Side-chain swaps in an antibody Fv against a DUF7878 protein

The target was a DUF7878 domain-containing protein from a Chloroflexota bacterium. Its site was a glutamate-rich stretch of loops, with neighboring strands and a helical patch.

Target sequence: MISIDFRDARIDGRRPTERHEVLLRIVARLVVTDDGTELFAESEFPIVELAQHLWRWLRVGAVNNSGFTYKSMESEQEDLLWFARESDGWSIGSADRKIAAGVRLEEIRTASERFVDRVSVEIPGSLGVPVRDVIVGS

Starting Fv: VH: QVQLVQSGAEVKKPGASVKVSCKASGYTFSSYGMHWVRQAPGQGLEWIGKIFPSSGKTHFNQKFEDRATLTVDRSTSTVYMELSSLRSEDTAVYYCAKQRRFRLDYWGQGTTVTVSS VL: DIQMTQSPSSLSASVGDRVTITCRTSGNILFALAWYQQKPGKAPKLLIYNADALEDAVPSRFSGSGSGTDYTLTISSLQPEDFATYYCQHYYKGRITFGGGTKVEIK

The predicted pose of the binder on its target:
């Protein structure tokens, strides 16, 4: 079963006070696993920005069977996490690498919902930074 | 550990071309942009451009756009910078550098290119 | 393009001095600014990123500050190994610009 998790969350530099700082200064090691086997990991990942993008996709894109591509507000071209519909299920990838294939959309949705919920609860609890209004919009 | 190892020093005549290589190891090569930066003797750092290894997409400083070419060999995790129509003012140390978000976190050792008659 | 002005271009200082170097940008770059140290014959070394975040293994006497258009690198107590040239660098829309550099020399 696919899981999207993070480890070692921290604030990079000064405590964020502006919206863009909340999105970008809170980083962690992002980890994608399948039944506990690590398929992908990336350090210094802006997990609050990822949670915001996944929240938006869950509300519209996932419902419409549309793909997902994480595009950071700074980076135009490093698609460090994407989900794509293919003929035999869904794929999960990073840049030009396919991390997993033949995945059910329901697994990806569940992993994404759990990730968003974990960020929304654990970051205020461990780092003292409110993130809900940033993740779910204005 | 991340390493960027560049090819050796070059001596060229005006009007020639030079191709410098940068072999990367210790990280997921396709996930990060690779930049090229030069430094003429006694001068500051000058950004030449970058390439994304996954797509091959490039961005250039306008000054170099018509003379610089960046390419990648994904099978060897190597980036190449070629500068054509060389002039004496192209004499410099050329660095490759790995992008991490807003910064260049790892640099190659530098390649000295000398353009002289 | 976002222009950068780094000042001073050079300074003389003694061991133990507090040193301050500034970079000013022509437009708001949020906090996408880095500082590098370069010693003669060596590649630049990253010190500070995101305006104020210290790179791993960099001594705590180095600090960065600023936002928007005005940024500062501070060395709180200059050490013999800190005599070098320092560069600021911004990132904006896929492009990088370096400041002109500040040479820190022994007095």
């Amino acid at each position: 079963m696919i899981s999207i998790d993070f480890r070692d969350a921290r604030i990079d530099g000064r405590r964020p006070t502006e919206r863009h700082e909340v999105l970008l200064r809170i980083v962690a090691r992002l980890v994608v696993t399948d039944d506990g086997t690590e398929l992908f990991a990336e350090s210094e990942f802006p997990i609050v920005e990822l949670a915001q993008h996944l929240w938006r996709w869950l509300r519209v894109g996932a419902v419409n069977n549309s793909g997902f591509t994480y595009k950071s507000m700074e980076s135009e071209q490093e698609d460090l996490l994407w989900f794509a519909r293919e003929s035999d299920g869904w794929s999960i990838g990073s840049a030009d690498r396919k991390i997993a294939a033949g995945v059910r959309l329901e697994e990806i949705r569940t992993a994404s919902e759990r990730f968003v919920d974990r960020v929304s609860v654990e970051i205020p609890g461990s780092l003292g930074v409110p993130v809900r209004d940033v993740i779910v919009g204005s | 550990q991340v390493q960027l190892v560049q090819s050796g020093a070059e001596v060229k005549k005006p009007g020639a071309s030079v191709k410098v290589s940068c072999k990367a190891s210790g990280y997921t090569f396709s996930s990060y942009g690779m930049h090229w930066v030069r430094q003429a003797p006694g001068q500051g750092l000058e950004w030449i451009g970058k390439i994304f290894p996954s797509s091959g997409k490039t961005h250039f400083n306008q000054k170099f756009e018509d003379r610089a070419t960046l390419t990648v060999d994904r099978s060897t995790s190597t980036v190449y910078m070629e500068l054509s129509s060389l002039r004496s003012e192209d004499t410099a140390v050329y660095y490759c550098a790995k992008q991490r978000r807003f910064r260049l976190d790892y640099w190659g050792q530098g390649t000295t290119v000398t353009v002289s008659s | 393009d976002i222009q950068m002005t780094q000042s001073p271009s050079s300074l003389s200082a003694s061991v133990g001095d507090r040193v301050t170097i500034t970079c000013r940008t022509s437009g708001n770059i949020l906090f996408a600014l880095a500082w590098y140290q370069q010693k003669p014959g060596k590649a630049p070394k990253l010190l500070i990123y995101n305006a104020d975040a210290l790179e791993d293994a960099v001594p705590s006497r180095f600090s960065g500050s600023g936002s928007g258009t005005d940024y500062t690198l501070t060395i709180s107590s200059l050490q013999p190994e800190d005599f070098a040239t320092y560069y600021c660098q911004h990132y904006y829309k896929g492009r990088i610009t370096f400041g002109g550099g500040t040479k820190v020399e022994i007095k």

Everything said here about structures and binding comes from computed predictions, with nothing measured. Binder residues are marked HC (heavy chain) or LC (light chain) and numbered sequentially along each chain. Unmarked residues belong to the target.

At the start, HC R100, HC R101 and HC R103 in CDR-H3 all formed salt bridges with E44, while LC F31 lay against H20, E21, L24 and R25. Each design was made from the running best and compared with it.

The first design combined HC R101Y with LC N50S and came out far behind in the prediction. HC R101 had paired with E44 and hydrogen-bonded to the backbone of L24, and LC N50 had made a backbone hydrogen bond to R25. The variant could not be placed reliably on the target. Losing a positive charge beside E44 is a plausible cause, though the swaps were not separated.

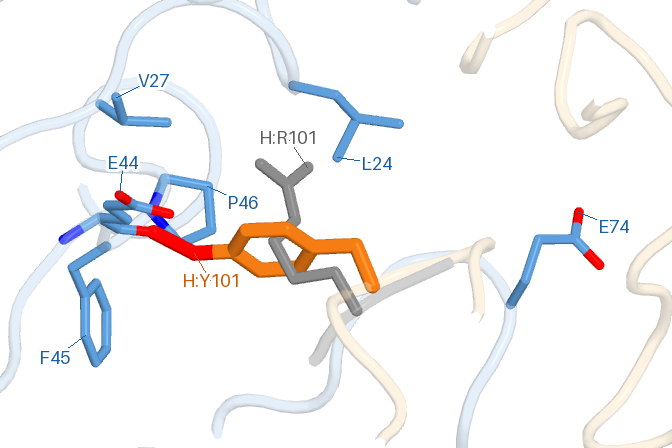
HC R101Y near L24, E44 and E74, with the old side chain in gray, the new one in orange and target residues in blue. Here and below, any dashes link polar atoms that lie close in one sampled model; the description keeps to bonds found in a majority of the models.

HC F102Y, LC F31A and LC G94A together were computed to be strongly unfavorable. HC F102 had rested on E74, LC F31 had covered the helical patch, and LC G94 had grazed E76. No dependable binding geometry emerged, but alanine is presumably too small to cover what the LC F31 ring did.

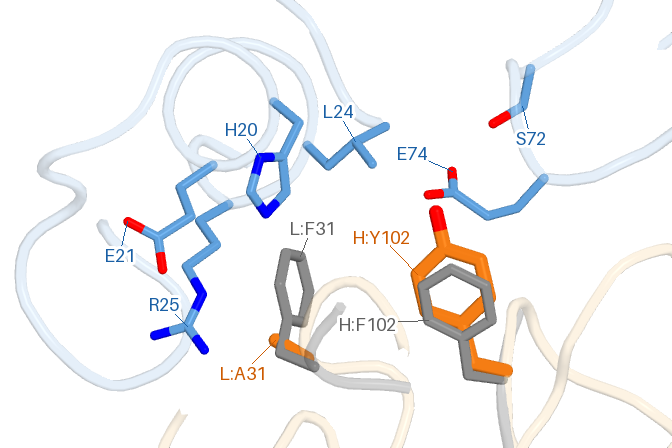
LC F31A and HC F102Y with H20, E21, L24, R25 and E74.

With HC F52N and HC R103M, the Fv was expected to be a much weaker binder. These swaps removed a ring lying against Q77 and E78 and a charge paired with E44. Either loss could have mattered, and the new complex was too uncertain to say which.

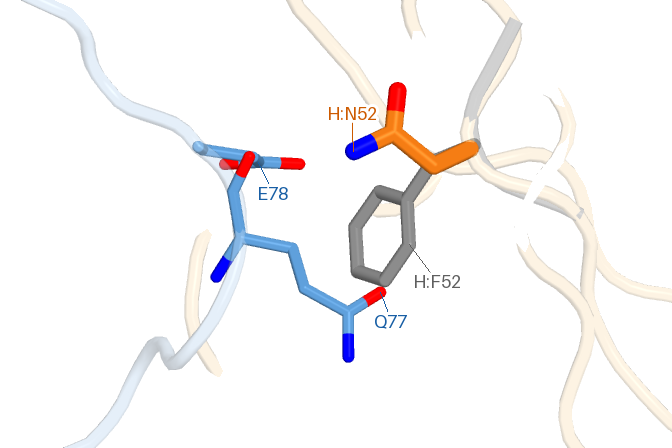
HC F52N beside Q77 and E78, with the variant overlaid on the earlier design's pose.

HC K57L plus LC A53R was expected to hurt badly. HC K57 had leaned on Q77, and LC A53 had only brushed D12 and G13. Arginine might have paired with the aspartate or crowded it, but without a trustworthy placement the contacts left the result unexplained.

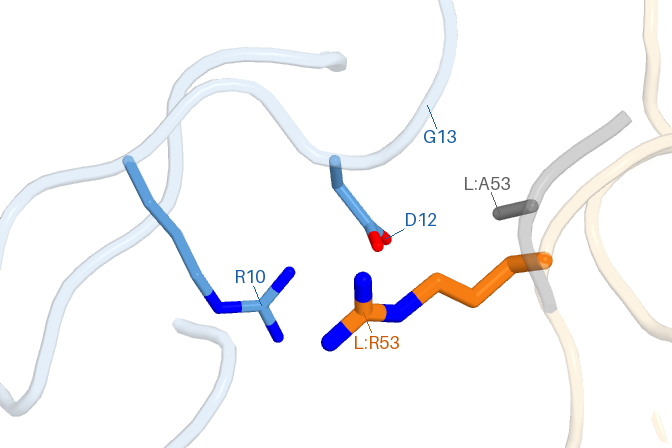
LC A53R near R10, D12 and G13.

Pairing HC R103V with LC G94A put the design far behind in the prediction. Its position on the target was unresolved, but valine cannot replace the salt bridge to E44, and alanine restricts a backbone that had been flexible near E76. Both positions had been changed in earlier losing designs, so both remained suspects.

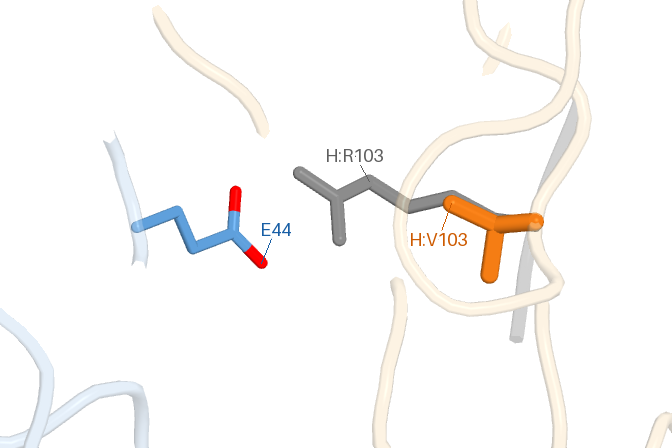
HC R103V beside E44, with the variant superimposed on the earlier design's pose.

HC S54T and LC Y49L were computed to be highly unfavorable as a pair. HC S54 had sat against A95 and D96, while LC Y49 had both touched and hydrogen-bonded to D12. There was again no reliable complex to inspect. Leucine's lack of a hydroxyl and threonine's extra methyl were both possible causes.

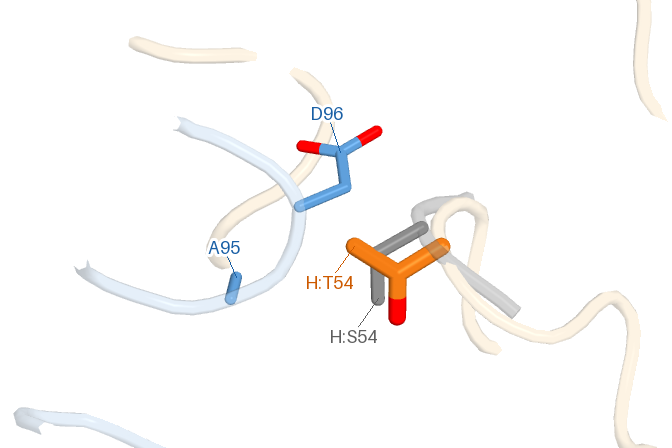
HC S54T next to A95 and D96.

A design with HC S54G and LC A32F came out ahead of the start in the prediction. LC A32 had made no consistent contact, whereas phenylalanine reached L24, a natural hydrophobic partner. HC G54 gave up the serine's packing on A95 and D96 and only skimmed E78 and D96, and HC K57 left Q77. The added ring may have supplied the gain, although glycine could also have relaxed its loop. Both swaps were carried forward in the new running best.

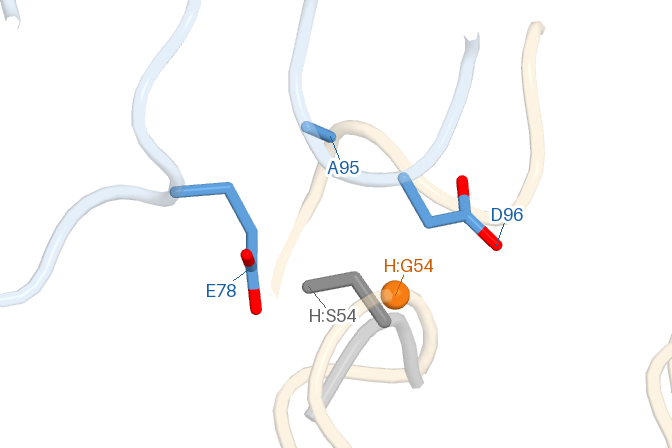
HC S54G with E78, A95 and D96.

LC L30P, LC F31Y and LC G94S gave what was expected to be a far weaker binder. Proline kept little of the leucine's contact with H20, and tyrosine held H20 and E21 but lost L24 and R25. Serine, like glycine, hardly reached E76. A new hydrogen bond from LC Y49 to E44 apparently could not offset the poorer coverage of the helical patch.

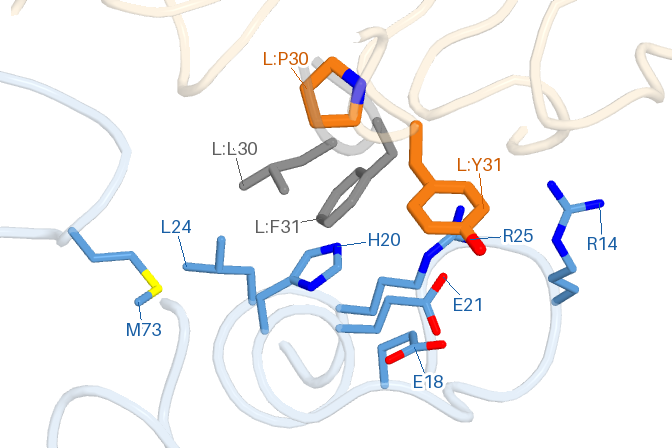
LC F31Y and LC L30P near H20, E21, L24 and R25.

The combination of HC F29S, HC M34I and HC F52Y was expected to help. HC S29 hydrogen-bonded to E42, where phenylalanine had made no lasting contact. HC Y52 stayed against Q77 and E78, though no longer E76, and HC H59 gained packing and a hydrogen bond with Q77. HC position 34 had no regular target contact before or after. The new polar contacts may explain the improvement, and all three swaps joined the running best.

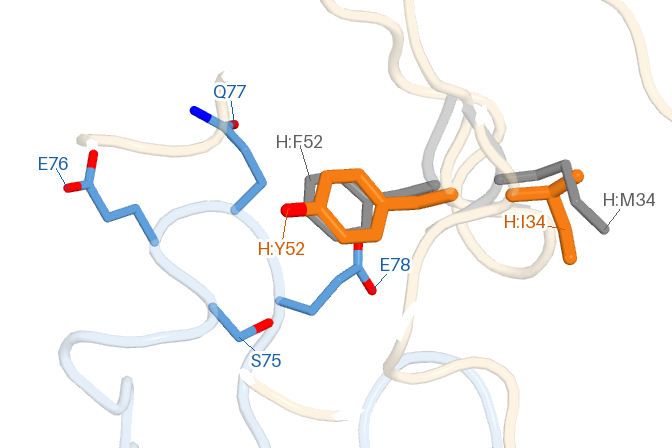
HC F52Y and HC M34I with E76, Q77 and E78.

Next, HC S29R, HC G54N and LC N50Q came out behind in the prediction. HC R29 replaced the hydrogen bond to E42 with salt bridges to E42 and E74, HC N54 remained marginal at D96, and LC Q50 bonded to the backbone of D12 instead of R25. Although HC R101 gained a bridge to D12, HC R103 lost its bridge to E44, and LC contacts with D12 and R14 thinned. HC K57 and HC R100 also sat near like charges, K71 and R10 respectively. The new charge pairs seem to have been outweighed by these disturbances.

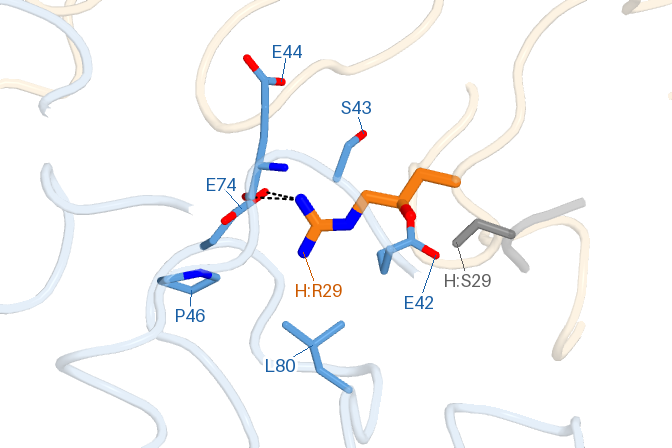
HC S29R near E42, E44 and E74.

Swapping in HC S31L and HC F102M was computed to be favorable. Leucine traded the serine's hydrogen bond to S94 for packing against E42 and L80, while methionine rested on E74 as phenylalanine had. CDR-H2 contacts shifted toward E76, which gained a salt bridge from HC K50 and packing from HC Y52 and HC H59, as contacts with E78 and a hydrogen bond to Q77 fell away. Covering the nonpolar L80 plausibly contributed, though neither swap was tested alone. Both were kept in the running best.

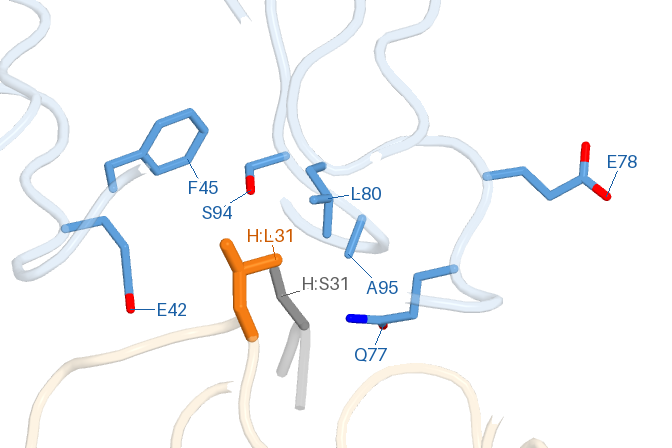
HC S31L among E42, L80 and S94.

HC G54Y with LC F32Y was expected to make a weaker binder. HC Y54 pressed against D96, which glycine had scarcely reached, and LC Y32 kept the ring's contacts with L24 and E74 while adding a hydrogen bond to E74. Salt bridges to D12 and R14 appeared too, but HC H59 lost its packing on E76, as did HC R101 on E74. The contacts did not clearly explain the outcome.

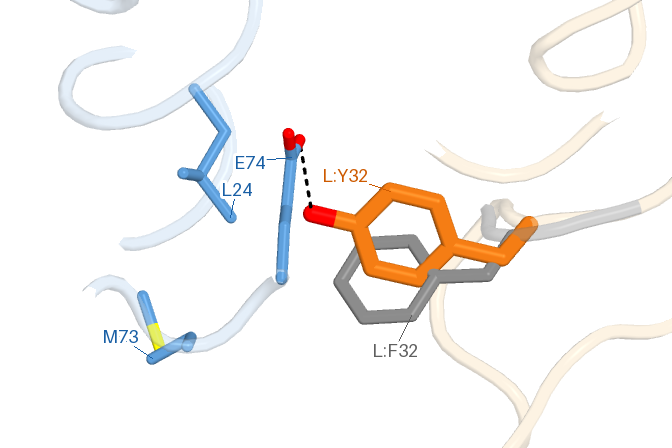
LC F32Y beside L24, M73 and E74.

HC L31G and HC G54I together were expected to hurt. Isoleucine made fuller contact with D96, but HC G31 abandoned E42 and L80 and merely brushed E78 and A95. HC S29 lost its hydrogen bond to E42, and HC K50 and HC Y52 lost their polar links to E76, although LC K93 now touched it. The leucine may therefore have been supporting its neighbors' contacts as well.

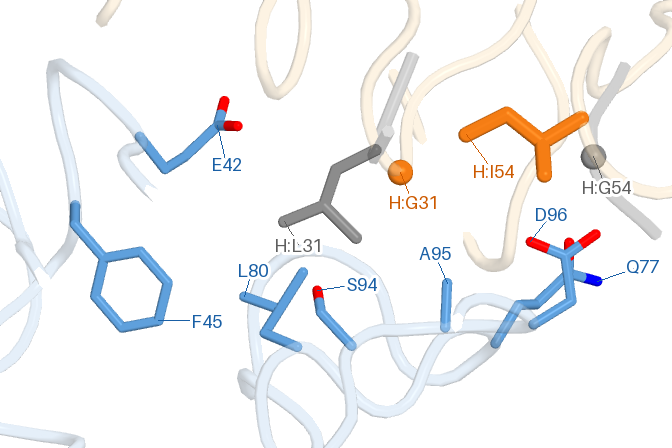
HC L31G and HC G54I with E42, L80, A95 and D96.

A design carrying HC G54W, HC R100G and LC Y91R was computed to be unfavorable. Tryptophan reached R97, and LC R91 replaced a hydrogen bond to E76 with a salt bridge while also bonding to the backbone of E74. However, HC G100 lost the bridge to E44, HC R101 exchanged its own for one to D12, and HC H59 and LC G94 let go of E76. Dismantling the arginine cluster around E44 probably cost more than the additions returned.

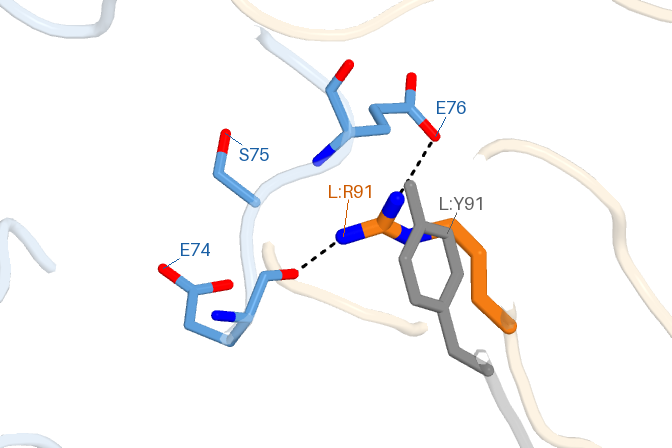
LC Y91R near E74, S75 and E76.

HC Y52K and LC F31T came out behind the running best in the prediction. Lysine formed a salt bridge with E78 in place of the tyrosine's contacts with E76 and Q77, and HC K50, HC H59 and LC Y91 also lost their hold on E76. Threonine offered a hydrogen bond to R25 where phenylalanine had spanned the helical patch. Each swap exchanged broad ring packing for a narrower interaction, which likely explains the setback.

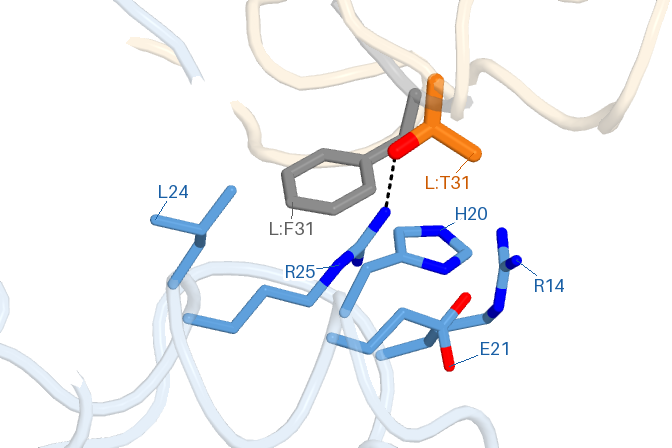
LC F31T with H20, E21, L24 and R25.

The best design overall carried HC F29S, HC S31L, HC M34I, HC F52Y, HC S54G, HC F102M and LC A32F. It was expected to be a much stronger binder than the start, and its interface was predicted with confidence.

Its sequence: VH: QVQLVQSGAEVKKPGASVKVSCKASGYTSSLYGIHWVRQAPGQGLEWIGKIYPGSGKTHFNQKFEDRATLTVDRSTSTVYMELSSLRSEDTAVYYCAKQRRMRLDYWGQGTTVTVSS VL: DIQMTQSPSSLSASVGDRVTITCRTSGNILFFLAWYQQKPGKAPKLLIYNADALEDAVPSRFSGSGSGTDYTLTISSLQPEDFATYYCQHYYKGRITFGGGTKVEIK

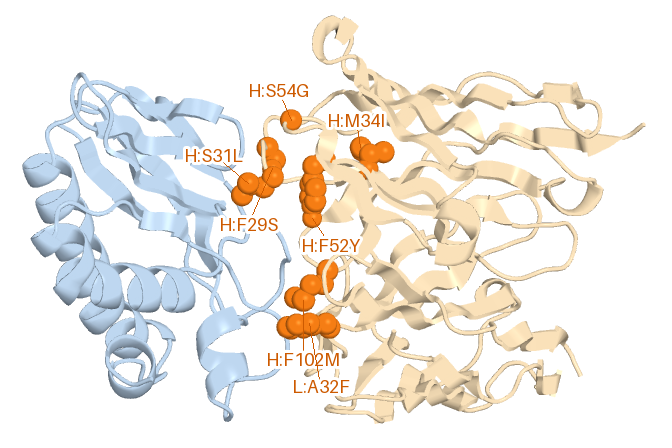
The whole final complex, with the target in pale blue, the binder in pale orange and side chains that differ from the start as orange spheres.

Against this target, the predictions favored positive charge at particular glutamates: HC R100, HC R101 and HC R103 around E44, with HC R101 also reaching E74, and HC K50 at E76. E76 was further held by hydrogen bonds from HC Y52, LC Y91 and the backbone of LC G94. They also favored nonpolar cover, with LC L30, LC F31 and LC F32 over the H20 to R25 patch, HC L31 against L80 and HC M102 along E74. A small hydrogen-bonding side chain, HC S29, suited E42, while LC Y49, LC N50 and LC D52 supplied polar partners for D12, R14 and R25.

The predictions disfavored designs that removed a CDR-H3 arginine, replaced LC F31, lost the ring at HC position 52, or enlarged HC G54 or LC G94. Because swaps always came in groups, these are inferred patterns. Extra salt bridges were repeatedly not enough when established contacts with E44 or E76 were lost along the way.